# A nanobody against a Cytophagales DUF1566 protein

The target was a DUF1566 domain-containing protein from Cytophagales, possibly a single domain of the full protein. Its site consisted of strands and adjoining loops that mixed aromatic, polar and charged side chains. The binder was a 118-residue nanobody, numbered here sequentially along its chain. All structures and binding outcomes below were computed, not measured.

Target sequence: MEIGDAYQGGIIAYILQDVDPGYVAGETHGIITALEDQGFAAWGCFEGLIVGTSTAIGTGAANTIAIVNSCAEAGIAAKLCDDLVIVEYDDWYLPSKDELNKLYLNSEAIGGFGNYFYWSSSESVDGFAWEQRFNDSGQFTNVKSNASRVRAVRAF

Starting nanobody: EVQLQESGGGLVQAGGSLRLSCAASGSIFSIIKEGWYRQAPGKQREVVAVIESDGDTFYVDSVKGRFTISRDNAKNTVYLQMNSLKPEDTAVYYCNVRFYDPEGTNEWGKGTLVTVSS

## CDR3 and CDR2 on the target's strands

The first design, with aspartate in place of Arg98 in CDR3, was predicted to bind worse than the starting nanobody. The arginine had lain against target Phe117 and formed a salt bridge with target Glu131. Aspartate still reached Phe117 but brought a negative charge near the glutamate, a likely source of repulsion. CDR3 also lost hydrogen bonds to target Asp136 and Asn142.

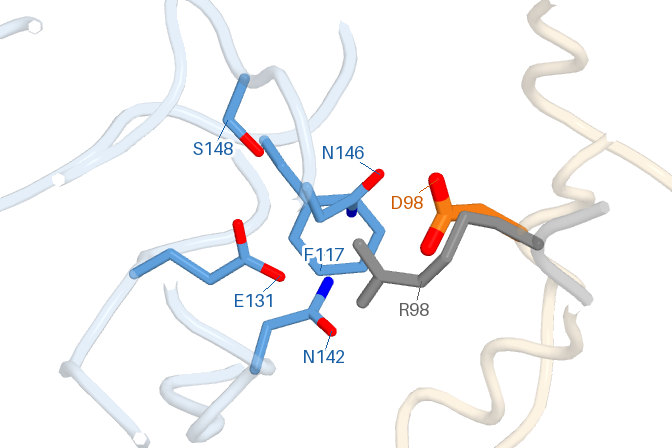
Aspartate in place of Arg98 near target Phe117 and Glu131, with the old side chain gray, the new one orange and target residues blue. In every panel, a dashed line is a polar contact in that particular model; the text goes by what most predictions agree on, which may be fewer bonds.

Lysine in place of Phe58 in CDR2 was expected to reduce affinity greatly. The phenylalanine had rested on target Phe40, whereas the variant could not be placed reliably on the target. A flexible, charged side chain was probably a poor substitute for ring-to-ring packing.

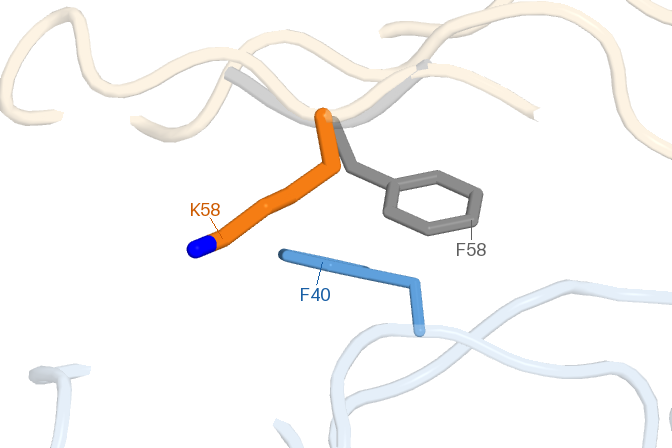
Lysine in place of Phe58 beside target Phe40, with the variant overlaid on the earlier design's pose.

## Around target Tyr116 and Phe117

Asparagine in place of Ile32 in CDR1, together with alanine in place of Ser53 in CDR2, was predicted to be beneficial. Asparagine kept the isoleucine's contacts with target Tyr116 and Phe117, while alanine traded the serine's hydrogen bond to Tyr116 for simple packing. These contacts did not explain the gain or show which mutation supplied it. Both were carried forward in the best design so far.

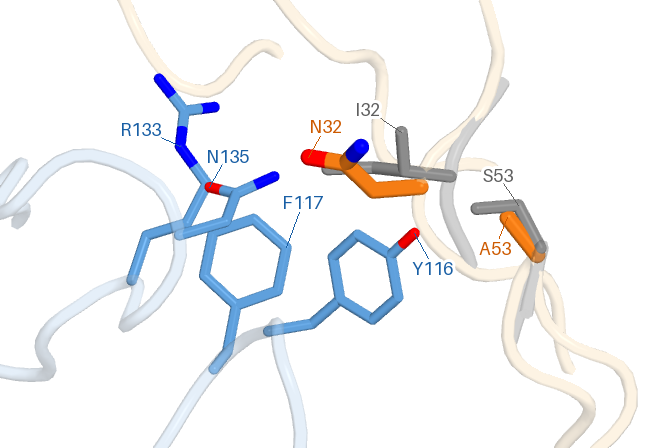
Asparagine in place of Ile32 and alanine in place of Ser53, with target Tyr116, Phe117 and Arg133.

Arginine in place of Lys33 in CDR1, with tryptophan in place of Tyr100 in CDR3, gave a much poorer predicted binder. Like lysine, arginine hydrogen-bonded to target Ser148 and the Ala147 backbone. It also reached target Phe40 and Phe117, but the bonds from binder positions 33 and 96 to target Asn146 disappeared. Tryptophan kept the tyrosine's contact with target Arg133 and added Asn135. Either larger side chain may have disturbed the fit.

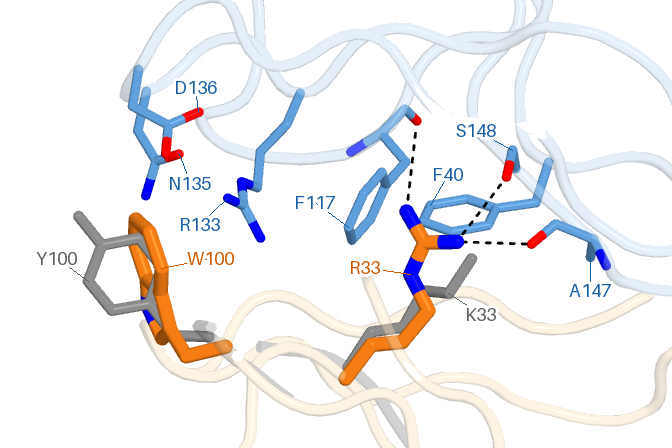
Arginine in place of Lys33 and tryptophan in place of Tyr100, with target Phe40, Phe117, Arg133, Ala147 and Ser148.

## CDR2 beside target Phe40 and Arg149

With leucine in place of Phe58, the nanobody was predicted to bind worse than the best design so far. Leucine still touched target Phe40, so hydrophobic contact alone seemed insufficient. A broad, flat ring probably covered that residue better.

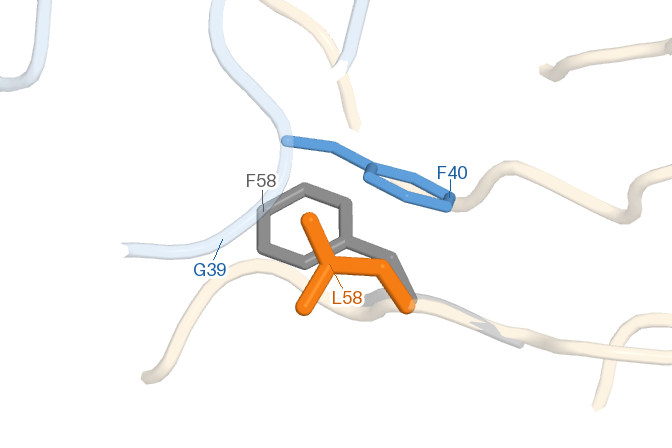
Leucine in place of Phe58, with target Gly39 and Phe40.

The next design had glutamine in place of Glu52 in CDR2 and tryptophan in place of Asp101 in CDR3, and was predicted to be strongly deleterious. Glutamine stayed against target Phe40 and Tyr116 but lost the glutamate's salt bridge to target Arg149. The backbone of Asp101 had hydrogen-bonded to target Arg133, while tryptophan found no lasting partner. The effects of the two mutations could not be separated.

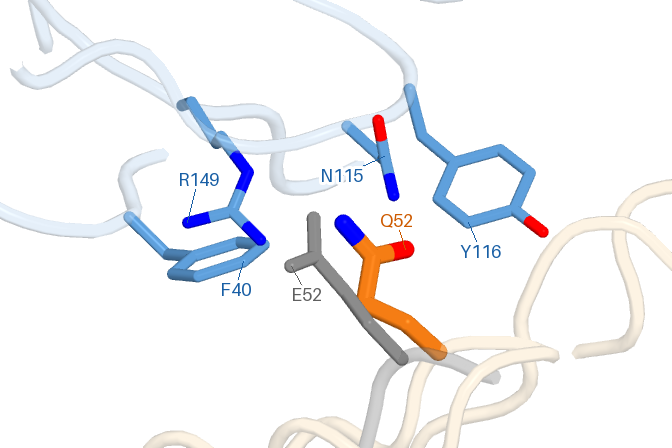
Glutamine in place of Glu52, with target Phe40, Tyr116 and Arg149.

Combining aspartate in place of Glu52 with arginine in place of Phe58 was expected to reduce affinity sharply. The original residues had both contacted target Phe40, with Glu52 also reaching Tyr116 and Arg149, but the variant had no dependable bound arrangement. This echoed the result with lysine at position 58, although the shorter acid at 52 could also have contributed.

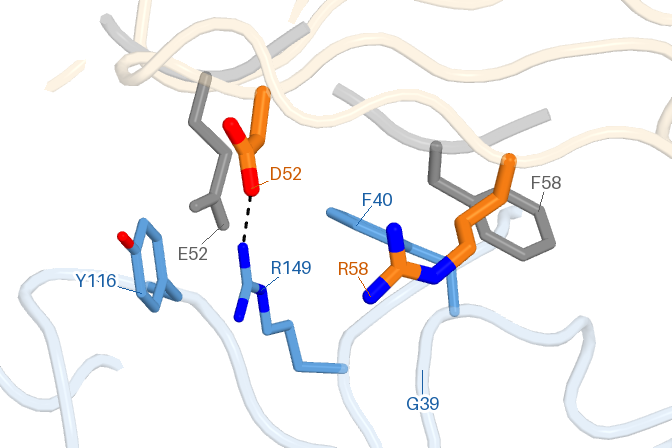
Aspartate in place of Glu52 and arginine in place of Phe58, with target Phe40, Tyr116 and Arg149.

## CDR3 and CDR1 along target Arg133 and Phe117

Aspartate in place of Tyr100 was predicted to enhance affinity. Tyrosine had lain against target Arg133, whereas aspartate only grazed Arg133 and Asn135. The backbone of neighboring binder Phe99 gained a hydrogen bond to Arg133, and binder Trp108 met target Asn146, though binder Lys33 lost its bond to that asparagine. A small acid may have suited the nearby positive charge and let the loop settle. This became the best design so far.

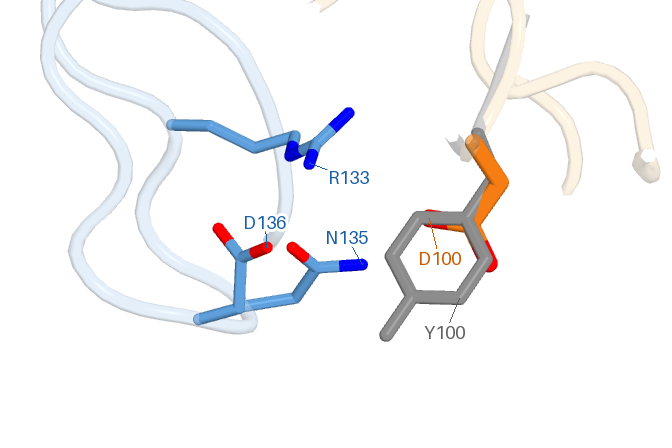
Aspartate in place of Tyr100, with target Arg133, Asn135 and Asp136.

Histidine in place of Lys33, paired with isoleucine in place of Gly104 in CDR3, made a poorer predicted binder. Histidine touched target Phe40 and Phe117 but lacked the lysine's hydrogen bonds to Ala147 and Ser148. Isoleucine packed against target Phe117 and Phe140, where glycine had made little contact, yet the backbone bonds from binder residues 99 and 101 to target Arg133 were lost. The added packing apparently did not repay these polar losses.

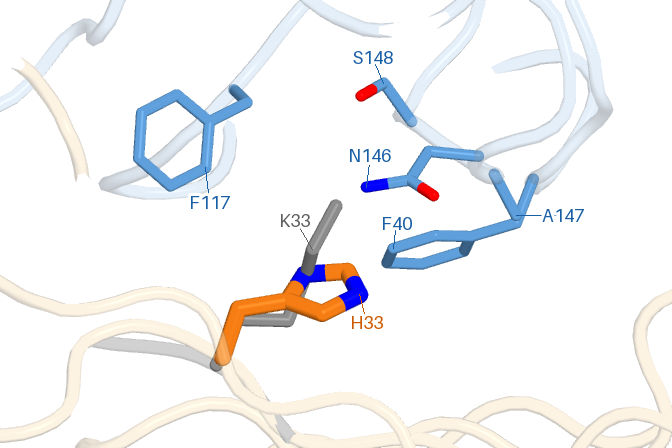
Histidine in place of Lys33, with target Phe40, Phe117, Ala147 and Ser148.

A design carrying tyrosine in place of Arg98 and isoleucine in place of Asn106, both in CDR3, was predicted to be neutral. Tyrosine gave up the salt bridge to target Glu131 but stayed on Phe117 and hydrogen-bonded to Asn142 and Asn146. Isoleucine lost the asparagine's bond to target Asn142, while binder Asp100 gained a salt bridge to target Arg133. Gains and losses may have balanced, and neither mutation was kept.

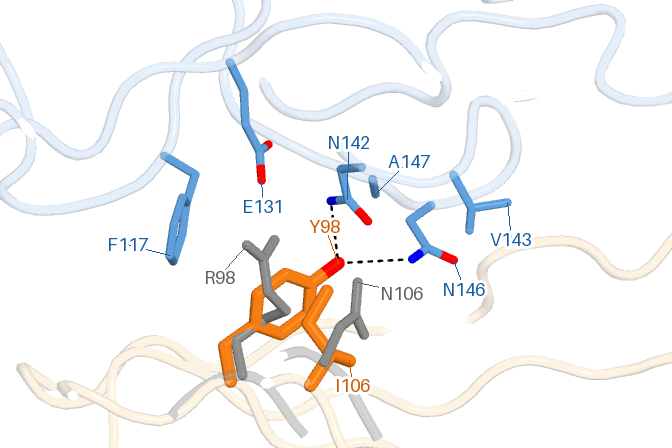
Tyrosine in place of Arg98 and isoleucine in place of Asn106, with target Phe117, Glu131, Asn142 and Asn146.

## Binder positions facing target Tyr116

With phenylalanine in place of Asn32, the design was predicted to bind far worse. In the best design so far, the asparagine touched target Tyr116 and Phe117 and hydrogen-bonded to Arg133. Phenylalanine contacted the same residues but could not form that bond, and the backbone bond from binder Phe99 to Arg133 also vanished. Despite its aromatic neighbors, this position appeared to suit a compact polar residue.

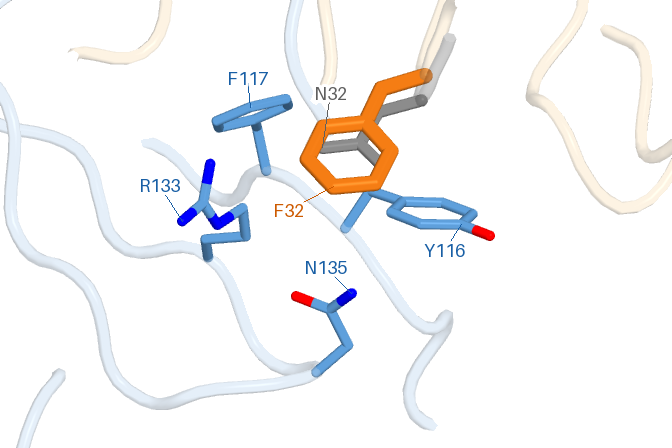
Phenylalanine in place of Asn32, with target Tyr116, Phe117 and Arg133.

Serine in place of Ala53, alongside isoleucine in place of Glu103 in CDR3, left predicted affinity about the same. Serine restored the hydrogen bond to target Tyr116, and isoleucine, like glutamate, only brushed target Phe140. Neither was retained. The result hinted that Asn32 had mattered more than Ala53 in their earlier pairing, though neither had been introduced alone.

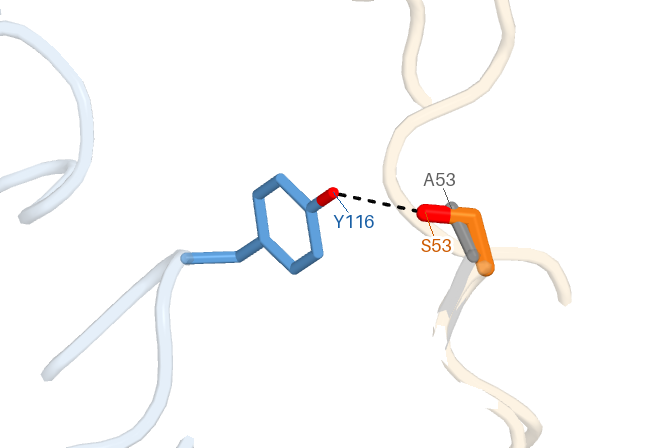
Serine in place of Ala53, beside target Tyr116.

## The Phe40 and Arg149 side of the site

Tryptophan in place of Phe58, with aspartate in place of Phe99 in CDR3, gave a better predicted binder. The larger ring extended the packing from target Phe40 to Gly39. Asp99 lay only loosely near target Phe117, without the phenylalanine's backbone bond to Arg133. The nanobody shifted on the target: binder Asp54 gained contacts with target Asn115 and Tyr116, while CDR3 lost further bonds to Arg133 and Asn142. Broader aromatic coverage fitted the earlier results at position 58, but neither mutation could be credited alone. Both entered the best design so far.

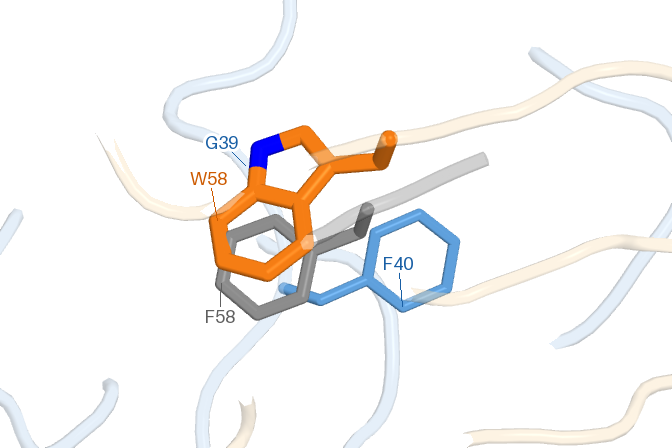
Tryptophan in place of Phe58, with target Gly39 and Phe40.

Serine in place of Asp56 in CDR2 was predicted to be neutral and was not kept. The aspartate's salt bridge to target Arg149 gave way to a faint contact. Binder Glu52, which also paired with that arginine, may have made the bridge dispensable.

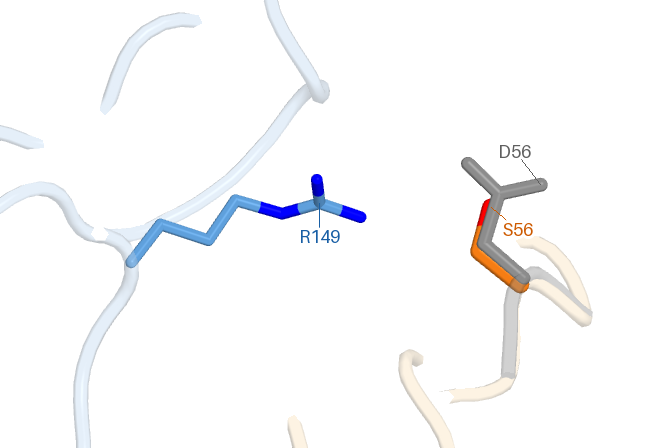
Serine in place of Asp56, beside target Arg149.

Leucine in place of Glu52, with Asp56 still present, was likewise expected to leave affinity unchanged and was set aside. Leucine remained against target Tyr116 but lost the Phe40 contact and the Arg149 salt bridge. Loss of that bridge alone therefore seemed unlikely to explain the earlier result with Gln52 and Trp101.

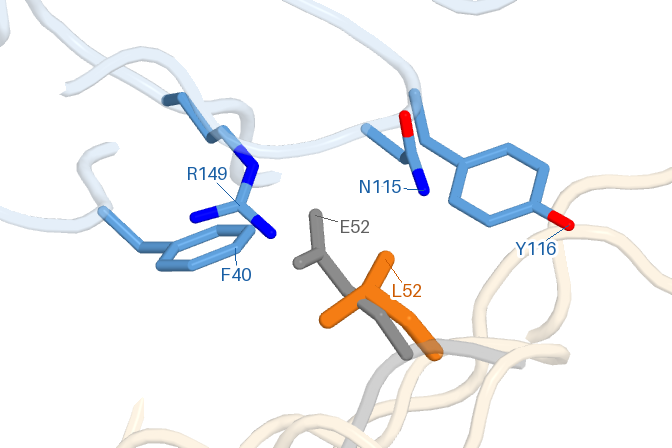
Leucine in place of Glu52, with target Phe40, Tyr116 and Arg149.

## The whole interface

The best design overall carried Asn32, Ala53, Trp58, Asp99 and Asp100. It was predicted to bind far better than the starting nanobody, with a confidently modelled interface.

Final sequence: EVQLQESGGGLVQAGGSLRLSCAASGSIFSINKEGWYRQAPGKQREVVAVIEADGDTWYVDSVKGRFTISRDNAKNTVYLQMNSLKPEDTAVYYCNVRDDDPEGTNEWGKGTLVTVSS

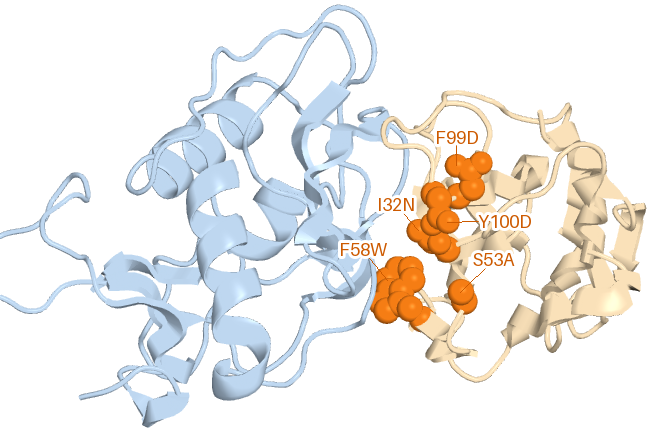
The final complex, with the target pale blue, the binder pale orange and side chains that differ from the start as orange spheres.

The predictions favored a large aromatic residue at binder position 58 over target Phe40. Near target Arg133, they favored compact polar side chains: asparagine at 32 and aspartate at 100, which formed a salt bridge in the final complex. Lysine at 33 held target Ala147 and Ser148, and arginine at 98 linked target Phe117 and Glu131, although tyrosine was tolerated there alongside Ile106. Either acid facing target Arg149, at 52 or 56, could be replaced individually.

The predictions disfavored a positive charge or leucine at 58, a bulky ring at 32 and an acid at 98. Replacements of Lys33, and bulky residues at 101 or 104, also fared poorly, but were tried only in pairs.